Researcher: The target is a ClpA/ClpB AAA lid domain-containing protein from Pentapetalae, possibly just one domain of it, and the binder is a nanobody.

Target sequence: MKSSSSHKAIDLVDEACANVRVQLNSQPEEIDNLERKRMQLEVDLHALDKENDKASKARLVEARKELDDLRDKLQPLMMKYIMEKERIDEIGRLKQKREEEVESAIQAA

Starting nanobody: QVQLVESGGGLVQPGRSLRLSCAASGYSLSTLILAWYRQAPGKQRELVASITTRDKPLYADSVKGRFTISRDNGKNTVYLQMNSLKPEDTAVYYCNVFGTDYWGQGTQVTVSS

Predicted complex (target, then binder):
């Protein structure tokens, strides 16, 4: 049986953090550093969300803001990196397609 | 179990508009950066747009000024408004949790006269 709703939310966040590089071969060090900070904040947020005292609620507000600031910083960096990787991969795909067309022409001869 | 379901695709003439929707179940989108990708026949999947938790969008140059990404956290849905559609916009469009392997199954957009 699946765990509680807080476990499901944590599982998605944890899995998203662990899989952040699934679509990419490698990432610049700056992106890696920011992703580590983001993951730590998401863990902190989850722990704080279960507390009811005033200090924990104040820390929660601060952590959410810091997380949003990190996400705002990450978005353009990741988008630029992904688009550059997409361009490089497309060049490779076009090279492969040309090679296949040449091979087909040889076989027809 | 998180599911992303795209809808709103179809066949339209060049110059027309479509609005794509991506509804999530099993998890709130409000804490995630969301993206739209597309994949045309014989091409690799490419990033089209992304949107942050604060609704800050970024776009690929090929769609800038024509497409608009937005979200409605109350409906747990992200949208892609596609205006001035061109034949080169023909593709399967995918919703994605940005930077992750969480994808919808896609919705077909065909722009043809």
């Amino acid at each position: 049986m699946k765990s509680s709703s807080s476990h499901k939310a944590i599982d998605l966040v944890d899995e998203a953090c662990a899989n952040v590089r699934v679509q990419l071969n490698s990432q610049p060090e700056e992106i890696d550093n920011l992703e580590r900070k983001r993951m730590q904040l998401e863990v902190d947020l989850h722990a704080l969300d279960k507390e009811n005292d005033k200090a924990s609620k104040a820390r929660l507000v601060e952590a959410r803001k810091e997380l949003d600031d990190l996400r705002d910083k990450l978005q353009p960096l990741m988008m630029k990196y992904i688009m550059e990787k997409e361009r490089i991969d497309e060049i490779g795909r076009l090279k492969q397609k040309r090679e296949e067309e040449v091979e087909s022409a040889i076989q027809a001869a | 179990q998180v599911q992303l379901v795209e809808s709103g695709g179809g066949l339209v003439q060049p110059g027309r508009s479509l609005r794509l929707s991506c509804a999530a179940s099993g998890y709130s989108l409000s804490t995630l950066i969301l993206a739209w990708y597309r994949q045309a026949p014989g091409k690799q999947r490419e990033l089209v747009a992304s949107i942050t938790t604060r609704d800050k969008p970024l776009y690929a140059d090929s769609v800038k000024g024509r497409f608009t990404i937005s979200r409605d956290n109350g409906k747990n849905t992200v949208y892609l408004q596609m205006n001035s559609l061109k034949p080169e916009d023909t593709a399967v469009y995918y919703c994605n949790v940005f930077g992750t392997d969480y994808w919808g199954q896609g919705t077909q957009v065909t722009v043809s006269s």

Where is the site?

Modeller: On a helical stretch of the target, from Asp68 to Arg93. Every structure and binding outcome here is computed, not measured. Nanobody numbering is sequential along the chain. Each step edits the parent, the best design so far, and the starting one has no reliable pose.

Researcher: Does leucine 32 to asparagine, in CDR1, make it a weaker binder?

Modeller: Yes, weaker in the prediction, so the parent stays. Neither version docks convincingly, leaving no contacts to explain why.

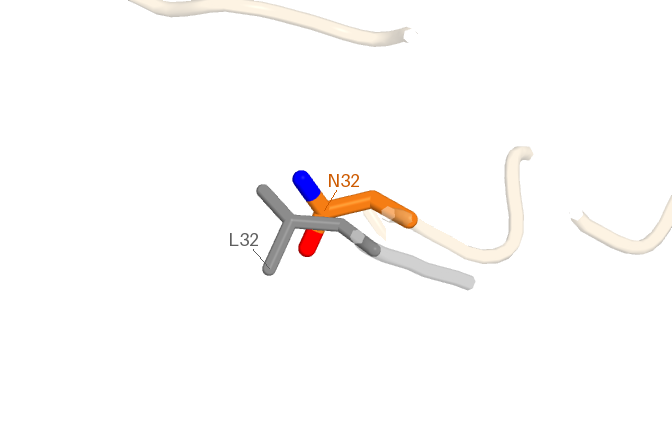
Leucine 32 to asparagine, with no target residue close enough to draw; close-ups show old side chains gray, new ones orange and target residues blue. The close-ups each come from a single predicted structure, whose polar contacts are dashed; some don't hold up in repeat predictions, and the text doesn't count them.

Researcher: Any binding benefit from serine 28 to threonine in CDR1 with phenylalanine 98 to leucine in CDR3?

Modeller: Yes, a large predicted benefit, and this becomes the parent. A credible pose appears, with Leu98 against the target's Met78 and Ile82, while Thr28 makes no steady contact. Leucine plausibly fits that greasy patch better than a rigid ring, though neither edit is tested alone.

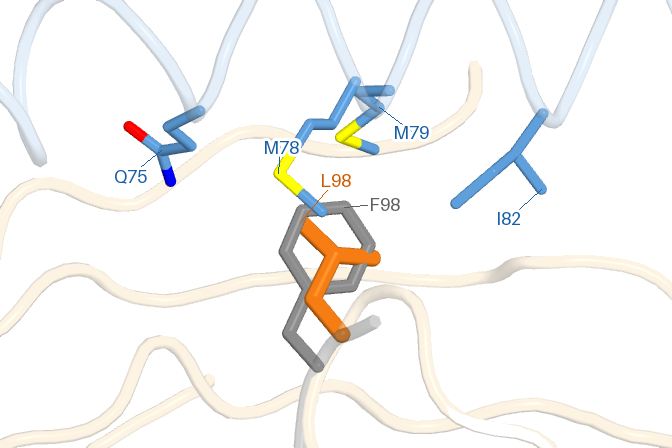
Phenylalanine 98 to leucine, with target Met78, Met79 and Ile82.

Researcher: What's the binding outcome of threonine 100 to serine, in CDR3?

Modeller: A predicted improvement, carried forward. Thr100 grazes the target's Val20 and Gln23, and Ser100, a methyl group smaller, grazes only Gln23. Such faint contacts don't explain the gain.

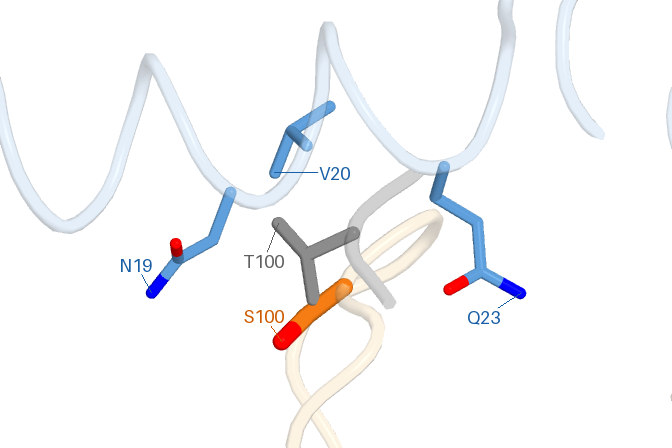
Threonine 100 to serine, with target Asn19, Val20 and Gln23.

Researcher: Would threonine 31 to isoleucine, in CDR1, with leucine 98 to tyrosine hurt how it sticks?

Modeller: Yes, they're predicted to hurt badly, and both are dropped. The parent's Thr31 backbone hydrogen-bonds to target Arg71 and its Leu98 meets Met78 and Ile82, but the variant has no dependable pose. Tyrosine may be too bulky for that patch, although Ile31 could share the blame.

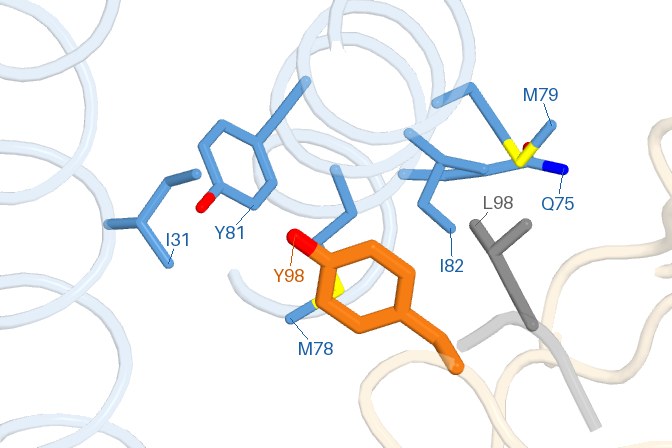
Leucine 98 to tyrosine, with target Met78, Met79, Tyr81 and Ile82.

Researcher: Do leucine 32 to asparagine, leucine 34 to methionine and, in CDR2, proline 57 to alanine weaken binding?

Modeller: No, they're predicted to strengthen it, and all three join the parent. Positions 32 and 34 have no steady target contact before or after, and 57 still only brushes the target's Gln75, so any effect is perhaps on loop shape. Asn32 loses alone in the starting design, yet belongs to a winning set here.

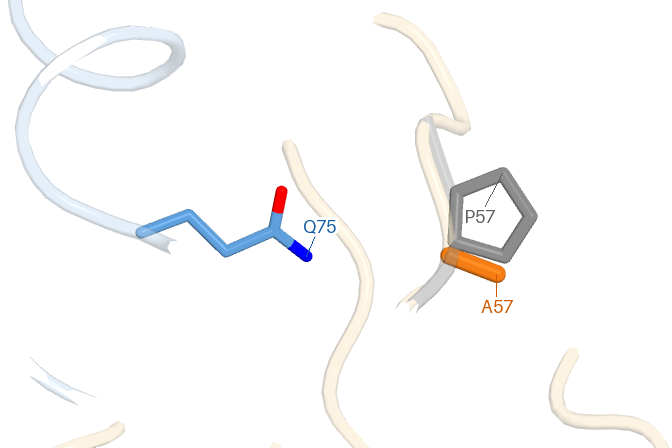
Proline 57 to alanine, with target Gln75.

Researcher: Any benefit from lysine 56 to proline in CDR2 with glycine 99 to tyrosine in CDR3?

Modeller: None. They're a large predicted liability, so the parent stands. Tyr99 packs against target Met78 and Ile82, which glycine only skims, and framework Gln44 gains a hydrogen bond to the backbone of target Glu86. But position 56 loses its backbone hydrogen bond to target Gln75, possibly because proline has no amide hydrogen and restricts the loop.

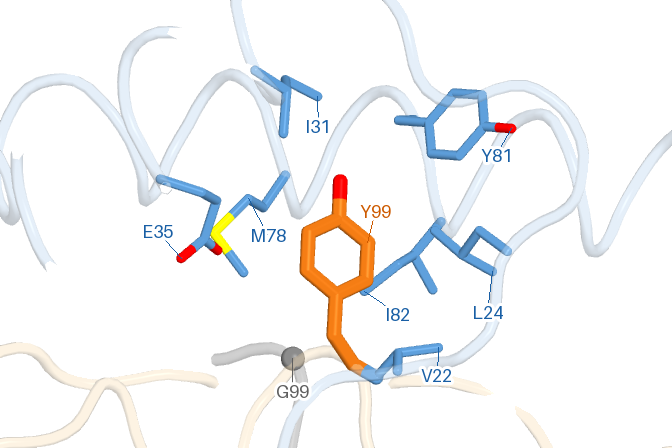
Glycine 99 to tyrosine, with target Met78, Tyr81 and Ile82.

Researcher: What comes of isoleucine 33 to asparagine in CDR1, leucine 98 to phenylalanine and glycine 99 to valine?

Modeller: A reduction in predicted binding, so none is kept. Position 33 trades packing on target Arg71 and Gln75 for a hydrogen bond to Arg71's backbone. Phe98 touches target Met78, Met79 and Ile82, as Leu98 now does, Val99 meets Met78, and the Gln44 bond reappears. However, the binder's Leu47 loses Met83 and its Ser50 loses Met79, suggesting a less snug fit.

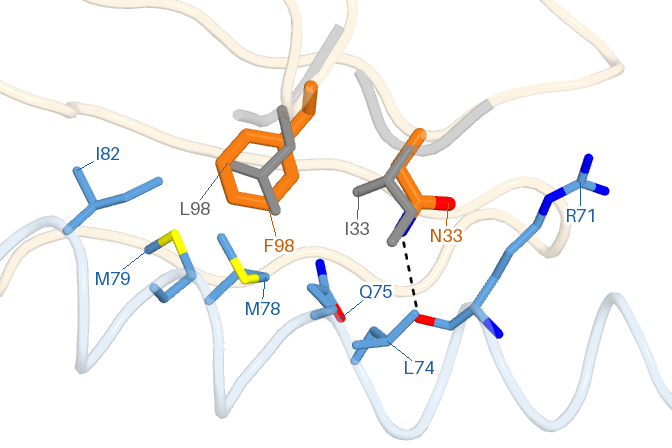
Leucine 98 to phenylalanine and isoleucine 33 to asparagine, with target Arg71, Gln75, Met78, Met79 and Ile82.

Researcher: Would threonine 31 to glutamate, lysine 56 to serine and leucine 58 to glutamate hurt?

Modeller: Yes, they're expected to, and the parent stays. Positions 31 and 56 keep their backbone bonds to target Arg71 and Gln75, and Gln44 again reaches Glu86. In CDR2, Leu58 covers target Gln75, Pro76 and Met79, whereas Glu58 loses Pro76. A charge may sit poorly on that largely nonpolar surface.

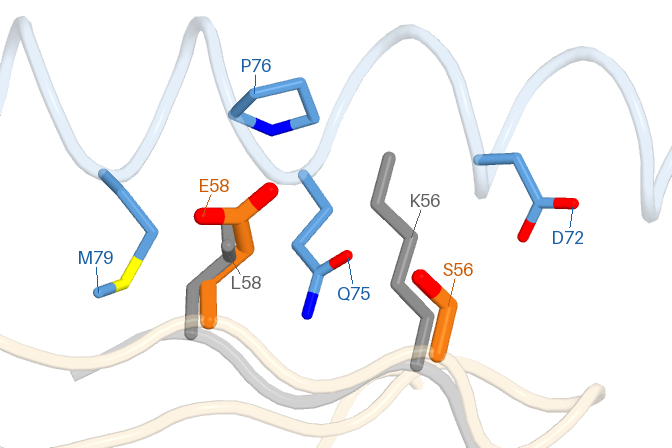
Leucine 58 to glutamate and lysine 56 to serine, with target Gln75, Pro76 and Met79.

Researcher: Within CDR2, do serine 50 to asparagine, threonine 52 to serine and alanine 57 to leucine make a weaker binder?

Modeller: Yes, far weaker as modelled, and they're discarded. Ser50 hydrogen-bonds to target Gln75 through both backbone and side chain and rests on Met79; Asn50 keeps only the side-chain bond. Thr52 bonds to target Asp72 and packs on Gln75, while Ser52 hardly reaches either. Leu57 loses touch with the target, and Leu98 loses Met79. This close fit seems to depend on exact side-chain size.

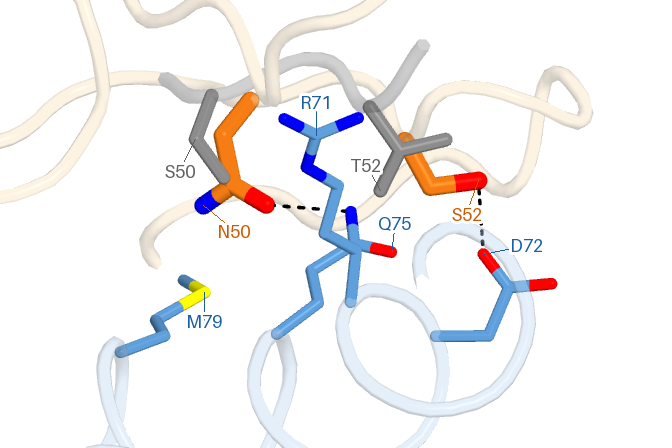
Serine 50 to asparagine and threonine 52 to serine, with target Asp72, Gln75 and Met79.

Researcher: Any benefit from serine 50 to asparagine with arginine 54 to asparagine?

Modeller: None. The predicted cost is large, and the parent remains. Its Arg54 lies against target Asp68 and forms salt bridges with Asp69 and Asp72, which neutral asparagine cannot do. The variant has no trustworthy pose, and either edit could be responsible.

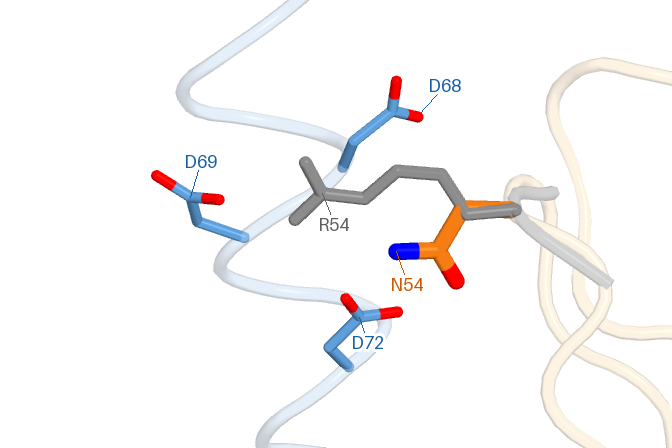
Arginine 54 to asparagine, laid onto the parent's pose, with target Asp68, Asp69 and Asp72.

Researcher: How does binding fare with isoleucine 33 to aspartate, alanine 57 to proline and leucine 98 to phenylalanine?

Modeller: It's predicted to fall, so nothing carries over. Asp33 keeps target Arg71 but loses Gln75, while 57 and 98 keep their partners. Again Gln44 gains its bond as Leu47 and Ser50 lose their methionine contacts. Both steps with that loss combine Phe98 with a polar residue at 33, so I can't separate the causes.

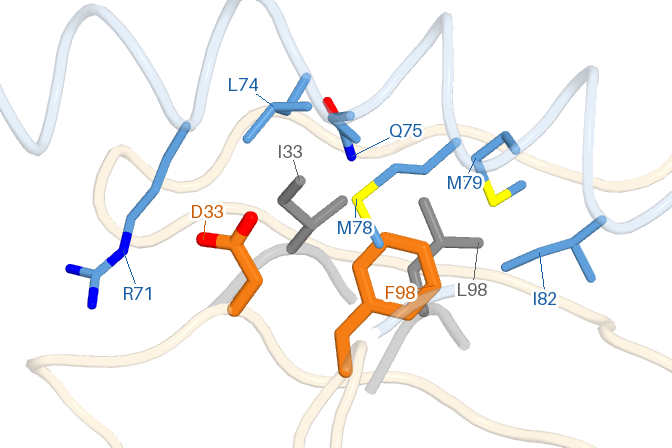
Leucine 98 to phenylalanine and isoleucine 33 to aspartate, with target Arg71, Gln75, Met78, Met79 and Ile82.

Researcher: Would leucine 98 to tyrosine, glycine 99 to tyrosine and aspartate 101 to phenylalanine hurt?

Modeller: Yes, severely, in the prediction, and they're set aside. No convincing pose survives. Asp101 has no steady contact to lose, but three rings may crowd CDR3 where leucine and glycine fit against target Met78 and Ile82.

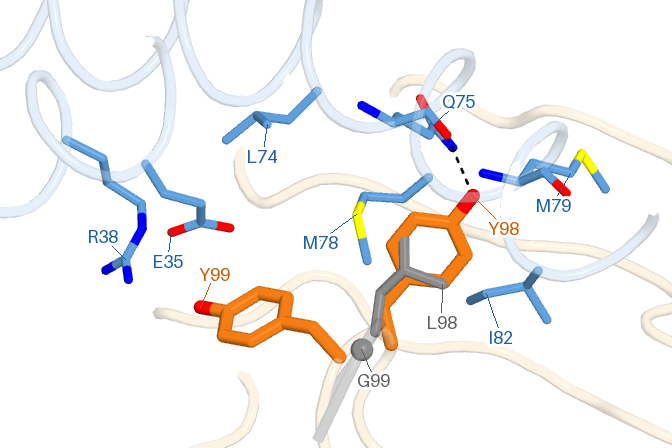
Leucine 98 to tyrosine and glycine 99 to tyrosine, with target Met78, Met79 and Ile82.

Researcher: Does arginine 54 to isoleucine weaken binding?

Modeller: Yes, it's predicted to be much weaker, so Arg54 stays. This edit alone leaves the pose uncertain. Isoleucine cannot pair with target Asp69 and Asp72, which suggests those salt bridges anchor the binder.

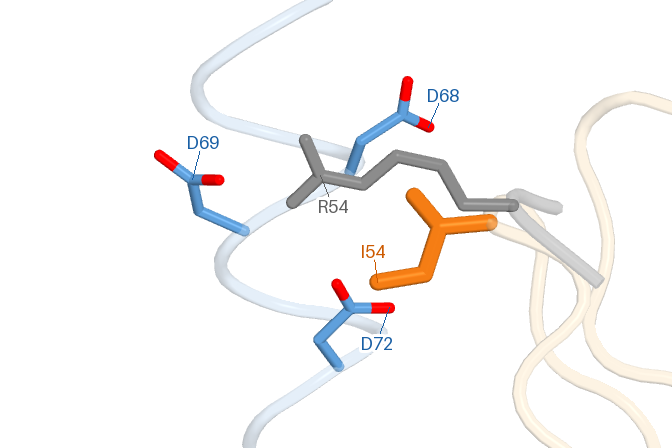
Arginine 54 to isoleucine, laid onto the parent's pose, with target Asp68, Asp69 and Asp72.

Researcher: Any benefit from threonine 31 to asparagine with threonine 52 to tyrosine?

Modeller: None, a large computed loss, and the parent holds. Asn31 keeps the backbone bond to target Arg71 and adds a bond to Arg64. Tyr52 leaves target Asp72 and Gln75 for Asp68 and Arg71, the very partners the binder's Thr53 loses, and Ser50 comes off Met79. The ring appears to displace its neighbour.

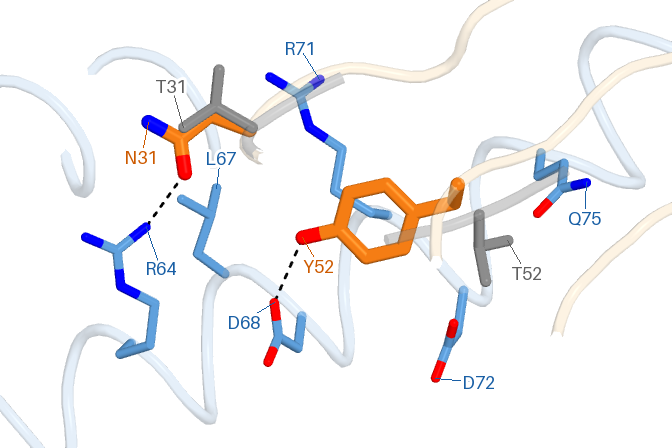
Threonine 52 to tyrosine and threonine 31 to asparagine, with target Arg64, Asp68, Arg71 and Asp72.

Researcher: What's the outcome of leucine 58 to phenylalanine with glycine 99 to arginine?

Modeller: A steep predicted reduction, so neither is kept. The variant finds no reliable pose. Both edits add bulk, at 58 against target Gln75, Pro76 and Met79 and at 99 beside Met78 and Ile82, and either might not fit.

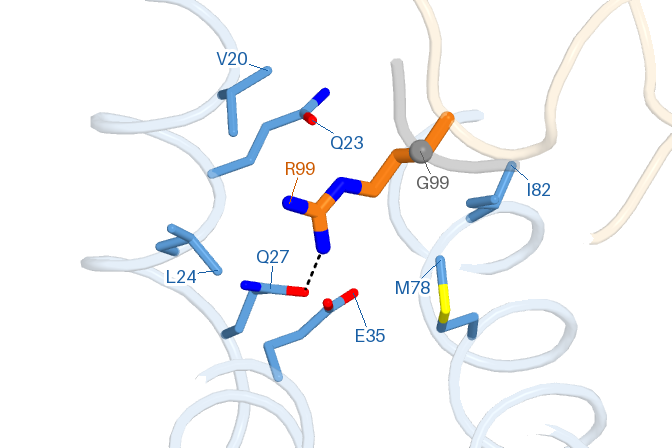
Glycine 99 to arginine, with target Glu35, Met78 and Ile82.

Researcher: Would arginine 54 to tyrosine hurt?

Modeller: Yes, it's predicted to hurt greatly, and the parent stays. The pose is again unresolved. Tyrosine is large and can hydrogen-bond, but like isoleucine and asparagine it is uncharged, so the target's aspartates probably need the positive charge.

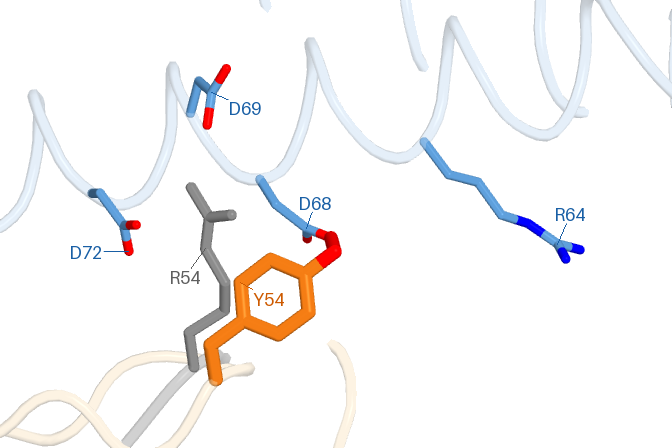
Arginine 54 to tyrosine, with target Asp68, Asp69 and Asp72.

Researcher: Which design is best overall?

Modeller: The parent carrying Thr28, Asn32, Met34, Ala57, Leu98 and Ser100. It is predicted to bind far better than the start, with moderate confidence in its interface.

Final nanobody: QVQLVESGGGLVQPGRSLRLSCAASGYTLSTNIMAWYRQAPGKQRELVASITTRDKALYADSVKGRFTISRDNGKNTVYLQMNSLKPEDTAVYYCNVLGSDYWGQGTQVTVSS

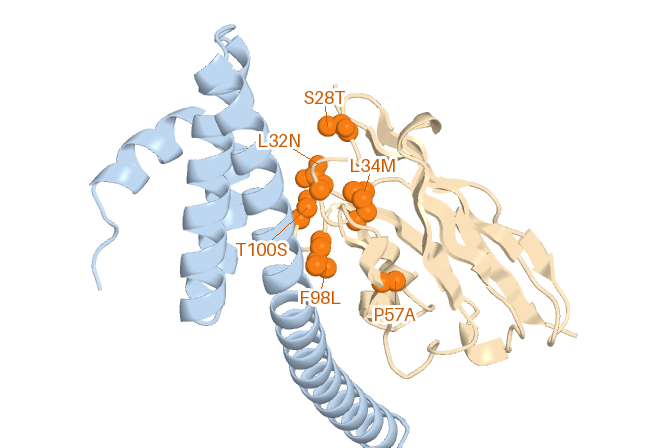
The final complex, target pale blue and binder pale orange, with side chains that differ from the start as orange spheres.

Researcher: What does this target want from a binder?

Modeller: The predictions favor arginine at binder position 54, facing the target's Asp68, Asp69 and Asp72; single edits support this most directly. Beside it, they favor small hydroxyl side chains: Ser50, Thr52 and Thr53, bonding to target Gln75, Asp72 and Asp68 respectively. The backbones at binder positions 31 and 56 hold target Arg71 and Gln75.

Further along, they favor aliphatic side chains: the binder's Ile33 on Arg71 and Gln75, Leu58 on Pro76 and Met79, Leu98 on Met78, Met79 and Ile82, and framework Leu47 on Met79, Ile82 and Met83. Framework Gly42 and Gln44 reach target Arg93 and Asp89.

Avoid losing the charge at 54. With less certainty, since these edits come in groups, avoid rings at 52, 58 and 98, polar residues at 33 and 58, asparagine at 50, proline at 56 and anything larger than glycine at 99.